Substitutions in an antibody Fv against ribosome hibernation promoting factor

The Fv covers a largely helical surface of ribosome hibernation promoting factor from Oceanospirillales. Two helical stretches and the neighboring loops present many acidic side chains, mixed with a lysine and some aromatic and aliphatic groups.

Target: MKVSINNRHSKVSPAIQEKIEQWLETSQNKYGEISSAQVIIEQSDRQDEVEATLHIKGKDVFAKATGENLYLAIDALSDKIDRQLAKIKEKLTHKKGAQKPAELIDEKELEAEFA

Starting Fv: VH: QITLKESGPTLVKPTQTLTLTCTFSGFSLSTIGIYASWIRQPPGKALEWLASIAARYRTENNPSLKSRLTVTKDTSKNQVVLTMTNMDPVDTATYYCARIYFEVDIGDGFDIWGQGTLVTVSS VL: DIQMTQSPSSLSTSVGDRVTITCRASQDIHSYLAWYQQKPGKAPKLLIYAASKLQSGVASRFSGSGSGTDFTFTISSLQPEDVATYFCQQDKYDEITFGQGTKLEIK

The predicted pose of the binder on its target:
Amino acid sequence: MKVSINNRHSKVSPAIQEKIEQWLETSQNKYGEISSAQVIIEQSDRQDEVEATLHIKGKDVFAKATGENLYLAIDALSDKIDRQLAKIKEKLTHKKGAQKPAELIDEKELEAEFA
Amino acid sequence: QITLKESGPTLVKPTQTLTLTCTFSGFSLSTIGIYASWIRQPPGKALEWLASIAARYRTENNPSLKSRLTVTKDTSKNQVVLTMTNMDPVDTATYYCARIYFEVDIGDGFDIWGQGTLVTVSS
Amino acid sequence: DIQMTQSPSSLSTSVGDRVTITCRASQDIHSYLAWYQQKPGKAPKLLIYAASKLQSGVASRFSGSGSGTDFTFTISSLQPEDVATYFCQQDKYDEITFGQGTKLEIK
Repeated sequence: MKVSINNRHSKVSPAIQEKIEQWLETSQNKYGEISSAQVIIEQSDRQDEVEATLHIKGKDVFAKATGENLYLAIDALSDKIDRQLAKIKEKLTHKKGAQKPAELIDEKELEAEFA
Repeated sequence: QITLKESGPTLVKPTQTLTLTCTFSGFSLSTIGIYASWIRQPPGKALEWLASIAARYRTENNPSLKSRLTVTKDTSKNQVVLTMTNMDPVDTATYYCARIYFEVDIGDGFDIWGQGTLVTVSS
Repeated sequence: DIQMTQSPSSLSTSVGDRVTITCRASQDIHSYLAWYQQKPGKAPKLLIYAASKLQSGVASRFSGSGSGTDFTFTISSLQPEDVATYFCQQDKYDEITFGQGTKLEIK
């Protein structure tokens, strides 16, 4: 996994890098290989903001979150991204199983959730 | 059960170099998300952060002491090492190692500390 | 360089009383604040993180509030086992600093 973590206005602390990397490692172990992740941090007078773009299994997932501190913002971001990763894993598991898609009526509907 | 234990000399002469070792048990320092720190407390005084080291050897030192401090780790021995040069009687303190485990949705504070080791600096 | 100033430096009160300790940061630290309890001869114990979040396994009588520069730590009903020194701690600007501590005693 190639990881890029940047803060728009300052350096990224070792503590923040460690939390992001732990999240990405845990997510990769749970949802499959993540080829790259780009994380951008912006801290303002009002709030701390973090956004991520991940490339997994030929797909891109993106989210942004805010928090009262950056640790909380990363927790919120991880929740949003991990929900998207779970949907991708579930969709690929059903296709890979070659199951009759009677219960999987709308692959089209699942794809709309990623748009 | 995760434990941290500080080891090293308890008496050091002025100008000597102090080397302290923190040994992790029950958890691997190679785990991503571990942030290990050295923190000292002079008798009856406030805690003072010294240095930290992350899983990928990223380090941060207290800027008021940075020229005197080196923090390293050896994942094969599960140890974090503090080296502090040019010791002075004002450096007499209890030295703690502590860790944060930056796991998502877990508290982001020093949740595990060693028992501490008193280091006395005198001639 | 961020300094953390606690008030009061010591406090003596009765079992069952409400205890309030304050911590002031020299700069805006948002909610990058933790509270610790330290008993004599022991290492600190984490009580509160992110200014107001209760650490797992910590009694609910402990609470924290505040954001920015002014923070409050509260014990809703003091128990005999709460005799200790209490510290705030910040980590917003790639440095970690602790308050000087508040020594809490029972009358």

Numbering runs sequentially along each chain, not by an antibody scheme. Binder residues are marked heavy or light, and all others belong to the target. Every structure and effect on binding here is a computed prediction, not a measurement. Each variant is compared with its parent, the best design up to that point.

1. Heavy D105I/light S31R changes an aspartate with no stable contact and a serine that hydrogen-bonds to Glu68 and Asn69. With this pair, predicted affinity falls sharply, and the parent stays. No reliable pose emerges. Arginine may crowd the closely held target loop, though the isoleucine could also contribute.

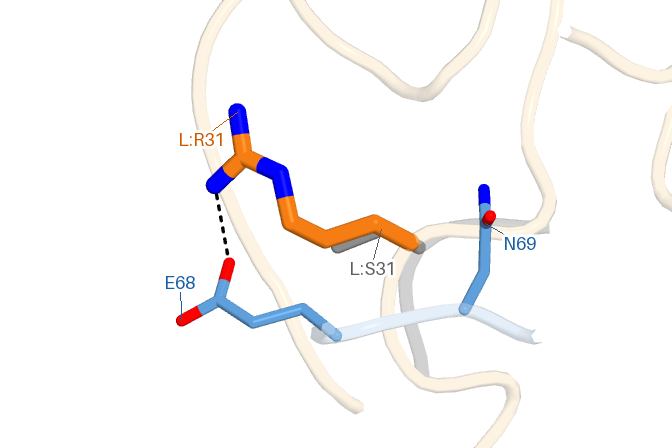
Light S31R beside Glu68 and Asn69, with the old side chain gray, the new one orange and target residues blue. Only one of the repeated predictions is pictured each time, with dashes for its possible hydrogen bonds; a bond that most other predictions lack is treated as absent in the text.

2. Heavy A55S/light Y32F alters an alanine whose backbone bonds to Glu18 and a tyrosine that lies against Asn69, Leu70 and Tyr71 while hydrogen-bonding to Gln43 and Asp48. The variant is predicted to be a much poorer binder than the parent and is dropped. Its placement is uncertain, but losing the tyrosine hydroxyl plausibly costs hydrogen bonds.

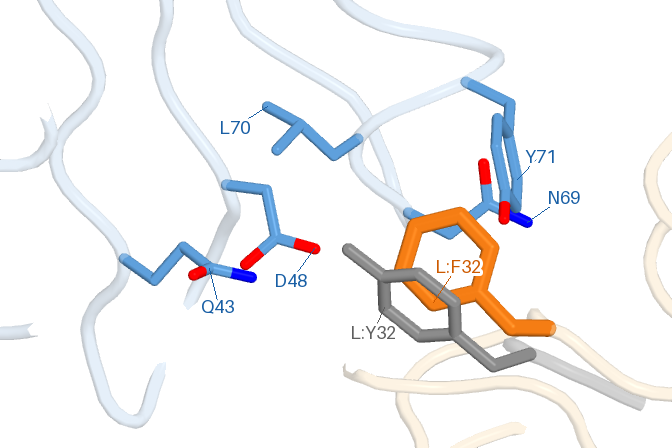
Light Y32F overlaid on the parent's pose, near Gln43, Asp48 and Tyr71.

3. In heavy G33N/R56N, the glycine being replaced bonds to Glu18 through its backbone, and the arginine forms a salt bridge with Glu21. Modelled association is strongly disfavored relative to the parent, which is kept. There is no dependable complex to inspect, but asparagine cannot supply arginine's charge and may not fit where glycine sat.

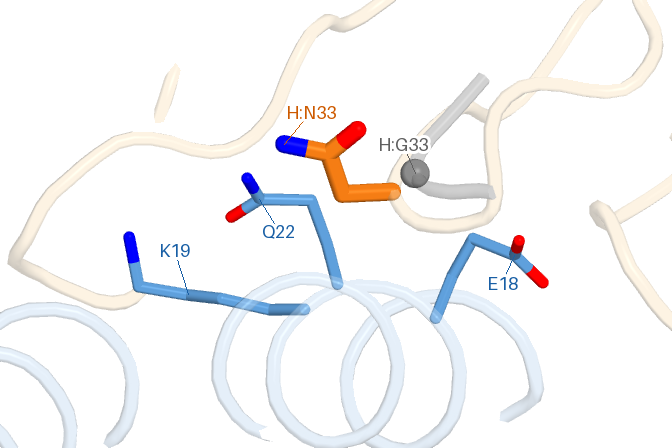
Heavy G33N overlaid on the parent's pose, near Glu18, Lys19 and Gln22.

4. Heavy Y35V/heavy E103D/light Y32R replaces the ring covering Pro14 and Ala15, the glutamate against Gln22, and the tyrosine bonded to Gln43 and Asp48. Computed affinity drops steeply, so none is retained. The Fv finds no convincing position, perhaps because aromatic packing is removed at two separate places.

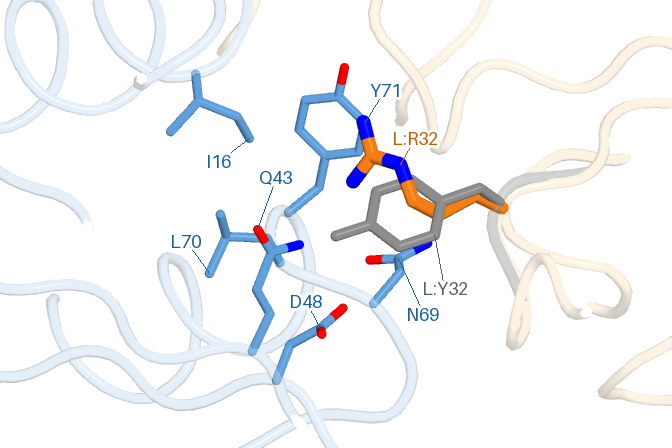
Light Y32R overlaid on the parent's pose, near Gln43, Asp48 and Leu70.

5. Heavy F102D/E103Q/D108Y reworks CDR-H3. The phenylalanine nestles among Ala15, Glu18, Lys19 and Tyr71, the glutamate touches Gln22, and the aspartate pairs with Lys19 beside Tyr71 and Asp75. The prediction is a far poorer binder with no settled pose, and the parent stands. Trading a ring for a carboxylate beside Glu18 is a likely cause, though it is not isolated.

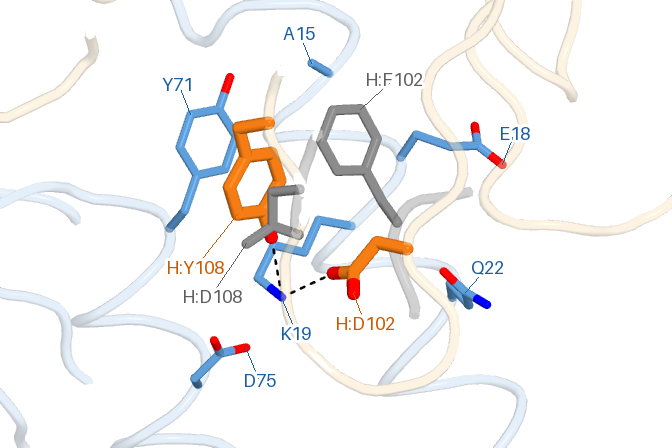
Heavy F102D/D108Y among Glu18, Lys19, Tyr71 and Asp75.

6. Heavy A54T/F102D changes an alanine resting on Glu18 along with that same phenylalanine. Predicted association is heavily disfavored, and the variant is set aside without a trustworthy structure. Sharing heavy F102D with variant 5 adds to the suspicion that this site needs nonpolar packing, since burying a charge is costly.

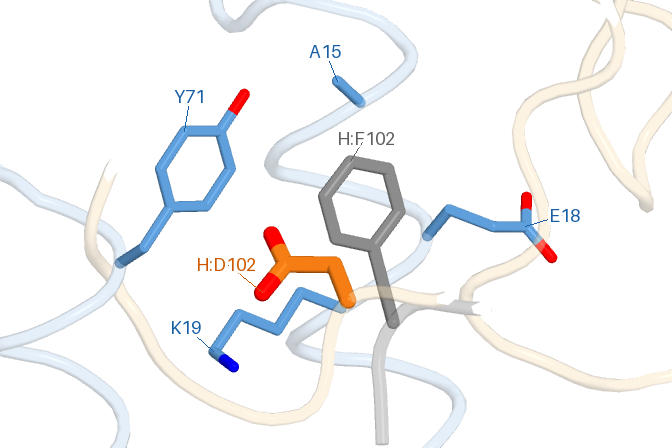
Heavy F102D overlaid on the parent's pose, near Ala15, Glu18, Lys19 and Tyr71.

7. Heavy R56Y/light D91R exchanges the arginine paired with Glu21 and the aspartate hydrogen-bonded to Tyr71. Expected affinity falls a long way, and the parent remains. New contacts cannot be assigned, but tyrosine offers Glu21 no countercharge, and arginine cannot accept a hydrogen bond as aspartate can.

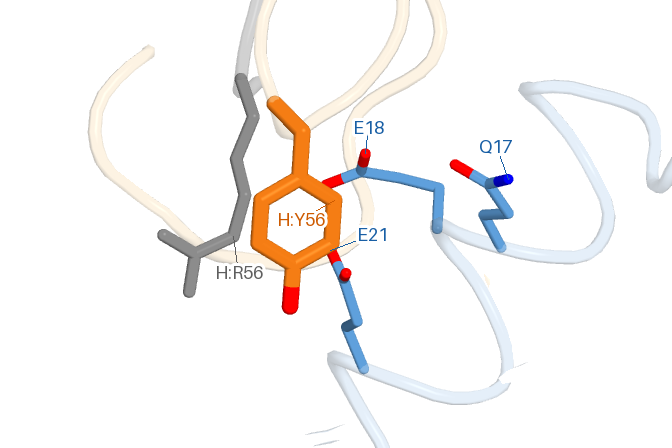
Heavy R56Y overlaid on the parent's pose, near Gln17, Glu18 and Glu21.

8. Heavy F102D/E103Q/D108N revisits the CDR-H3 residues facing Glu18, Lys19, Gln22 and Tyr71. It is predicted to bind much more poorly than the parent and is discarded, its pose unresolved. It differs from variant 5 only at heavy position 108, so a bulky tyrosine there is unlikely to be the whole explanation for that loss.

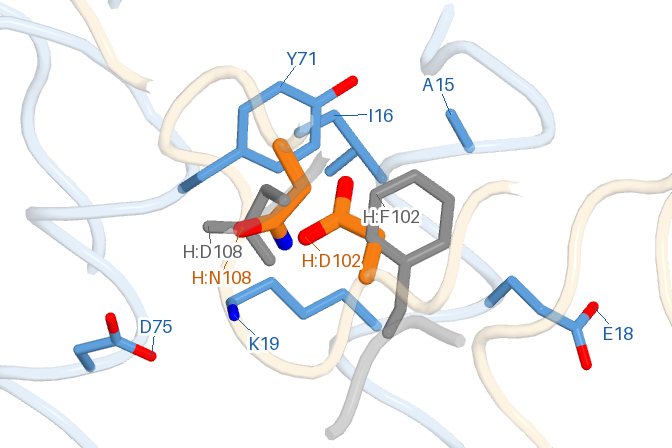
Heavy F102D/D108N overlaid on the parent's pose, near Lys19, Tyr71 and Asp75.

9. Heavy G33Y/light S31H puts rings on residues whose backbones bond to the target, the glycine to Glu18 and the serine to Glu68 and Asn69. Computed association is strongly disfavored, and the parent is kept. No clear binding mode results. Backbone bonds require close approach, which may leave little room for either ring.

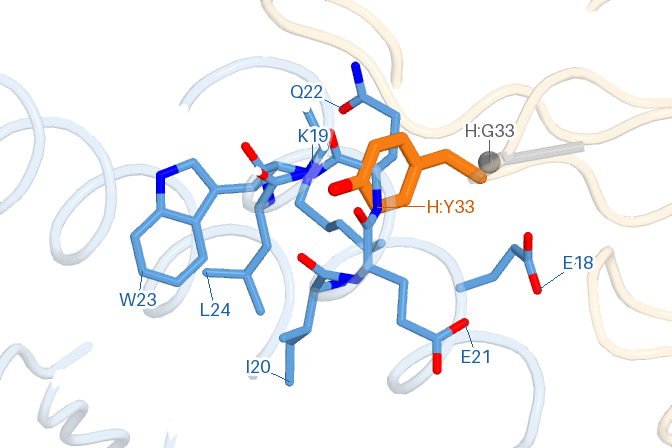
Heavy G33Y overlaid on the parent's pose, along the helix from Glu18 to Glu25.

10. Heavy D108N/light H30R changes the aspartate that pairs with Lys19 near the like-charged Asp75, and a histidine bonded to Asp48 and the Ser44 backbone. Predicted affinity rises, and this becomes the parent. The asparagine hydrogen-bonds to Lys19 and still touches Tyr71. The arginine forms a salt bridge with Asp48 and reaches the backbones of Ser44, Gln47 and Glu68. Elsewhere, heavy Glu60 meets Pro14 and light Lys53 meets Leu72, while light Ser31 and light Tyr32 give up some contacts. A better charge match to the acidic surface may explain the gain, but neither substitution can claim it alone.

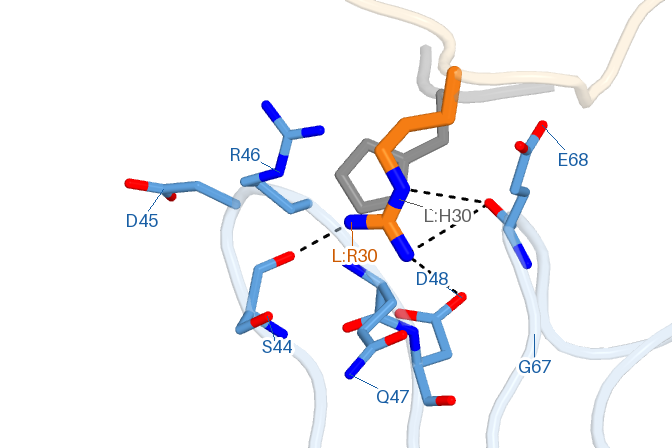
Light H30R beside Ser44, Gln47, Asp48 and Glu68.

11. Heavy T31N/F102I alters a threonine with no lasting contact and the phenylalanine lying between Ala15, Glu18, Lys19 and Tyr71. The variant is predicted to be a far poorer binder, cannot be placed reliably and is dropped. Isoleucine is also hydrophobic, so the ring's size and flatness probably matter, although heavy T31N could act indirectly.

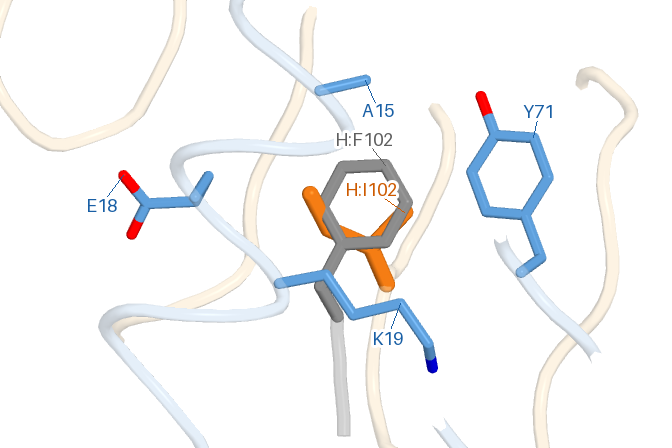
Heavy F102I among Ala15, Glu18, Lys19 and Tyr71.

12. Heavy E103Q/D105H replaces two acids. In the current parent, the glutamate touches Gln22 and bonds through its backbone to Lys19, while the aspartate makes a backbone bond to Asp75 with its charge close to Asp75 and Asp79. Modelled association is favored over the parent, and both substitutions carry forward. Glutamine preserves the glutamate's contacts. Histidine keeps the backbone bond, rests against both target aspartates and hydrogen-bonds to Asp79. Turning repulsion into a hydrogen bond is the likeliest reason, though the glutamine may help too.

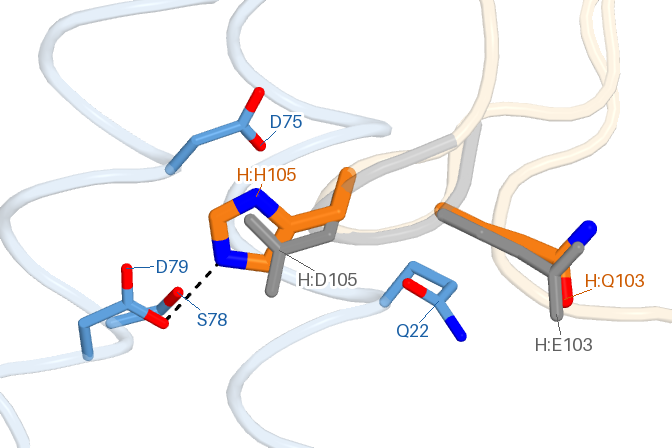
Heavy E103Q/D105H near Gln22, Asp75, Ser78 and Asp79.

13. Heavy A54R/heavy Q103T/light Y32F changes the alanine on Glu18, the glutamine on Gln22 and the tyrosine bonded to Gln43 and Asp48. Predicted affinity falls sharply, leaving the parent in place. With no credible pose, the missing hydroxyl is a suspect as in variant 2, but so is crowding by arginine.

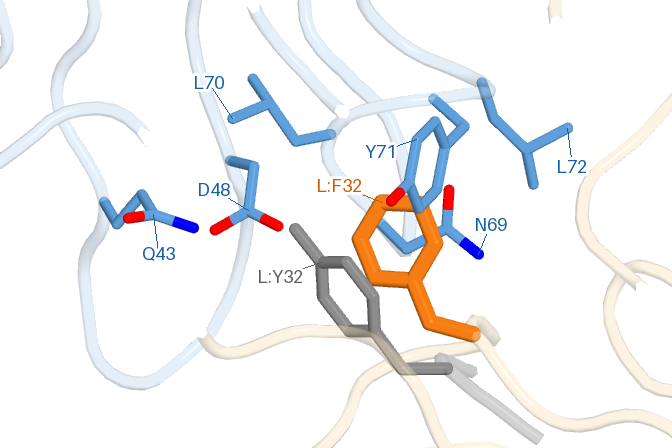
Light Y32F overlaid on the parent's pose, near Gln43, Asp48 and Leu70.

14. Heavy A55K/Y101L replaces the alanine whose backbone bonds to Glu18 and a tyrosine that only grazes Gln22. A much poorer binder is predicted, with no defined pose, and neither substitution is kept. These modest contacts do not explain so large a loss, which might reflect altered loop shape.

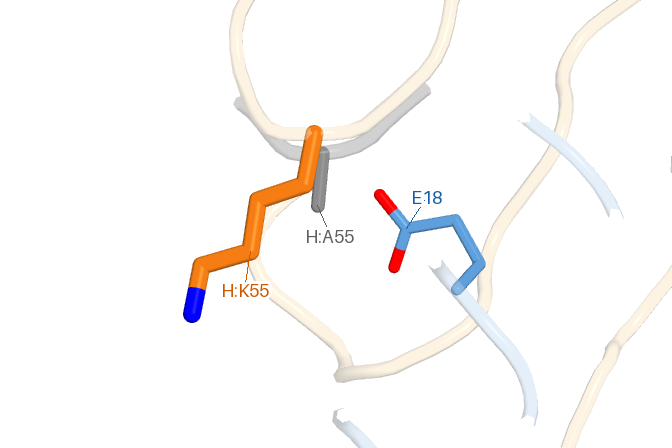
Heavy A55K overlaid on the parent's pose, beside Glu18.

15. Heavy I34N/heavy N108D/light R30H changes an isoleucine that brushes Glu18 and reverses variant 10, whose asparagine bonds to Lys19 and whose arginine pairs with Asp48. Computed association is favored over the parent, which this variant replaces. Heavy Asp108 regains the Lys19 salt bridge, again near Asp75, and light His30 hydrogen-bonds to Asp48 and the backbones of Ser44 and Asp45. Light Ser31 recovers its backbone bond to Glu68, light Tyr32 its packing against Asp48, and light Asp91 its bond to Tyr71. Heavy Asn34 hardly reaches Glu18. The light chain may sit better, but the contacts do not settle why both the swap and its reversal accompany gains.

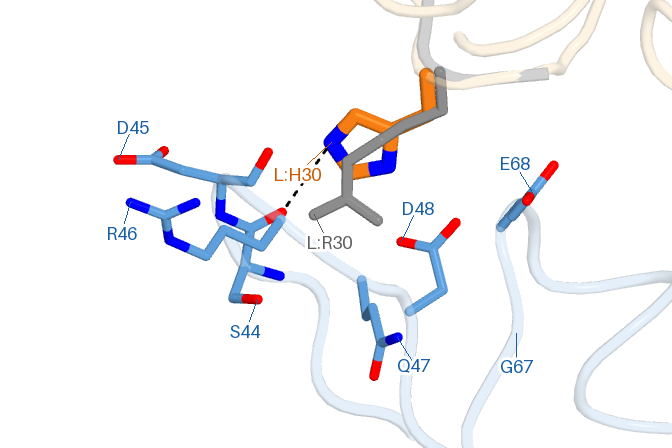
Light R30H beside Ser44, Asp45, Gln47 and Asp48.

16. Heavy G33I/A54P changes the glycine bonded to Glu18 and the alanine resting against it. Expected affinity drops steeply, and the parent stays. The pose is uncertain, but isoleucine may crowd the helix, and proline may distort CDR-H2.

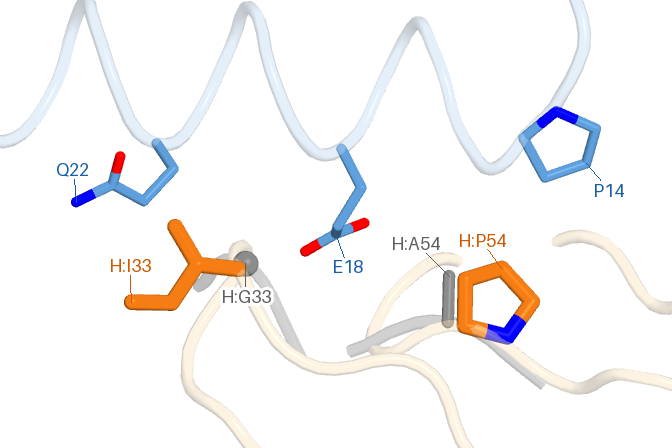
Heavy G33I/A54P overlaid on the parent's pose, near Pro14, Glu18 and Gln22.

Variant 15 ranks highest, with a confidently modelled interface and predicted binding far better than the start's. Its net difference from the start is heavy I34N/E103Q/D105H.

Final Fv: VH: QITLKESGPTLVKPTQTLTLTCTFSGFSLSTIGNYASWIRQPPGKALEWLASIAARYRTENNPSLKSRLTVTKDTSKNQVVLTMTNMDPVDTATYYCARIYFQVHIGDGFDIWGQGTLVTVSS VL: DIQMTQSPSSLSTSVGDRVTITCRASQDIHSYLAWYQQKPGKAPKLLIYAASKLQSGVASRFSGSGSGTDFTFTISSLQPEDVATYFCQQDKYDEITFGQGTKLEIK

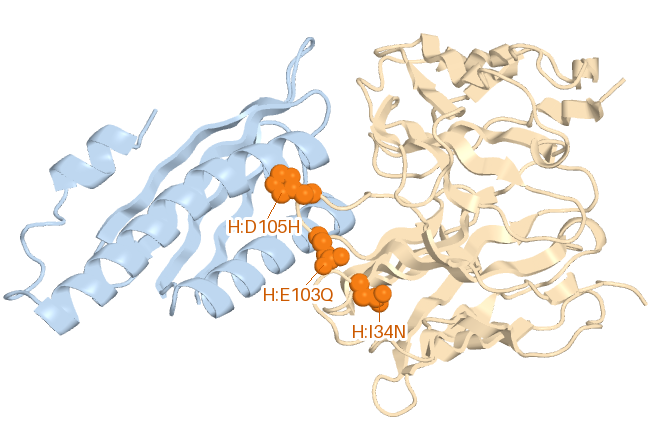
The whole final complex, with the target pale blue, the binder pale orange and side chains that differ from the start as orange spheres.

For this target, the predictions favor an aromatic ring at heavy Phe102, between Ala15, Glu18, Lys19 and Tyr71, and a ring with a hydroxyl at light Tyr32, facing Gln43 and Asp48. Heavy Arg56 and heavy Arg58 supply positive charge to the Glu18 and Glu21 patch. Small residues appear to suit the close approaches at heavy Gly33, heavy Ala54, heavy Ala55 and light Ser31.

In CDR-H3, the favored combination is a neutral amide at heavy position 103 and a hydrogen-bonding histidine at heavy position 105, opposite Asp75 and Asp79. Heavy position 108 can engage Lys19 with aspartate or asparagine, and light position 30 can engage Asp48 with histidine or arginine.

The predictions argue against removing the aromatic anchors, enlarging the small residues or giving up the heavy Arg56 salt bridge. Because every variant combines substitutions, each preference for a single position remains an inference.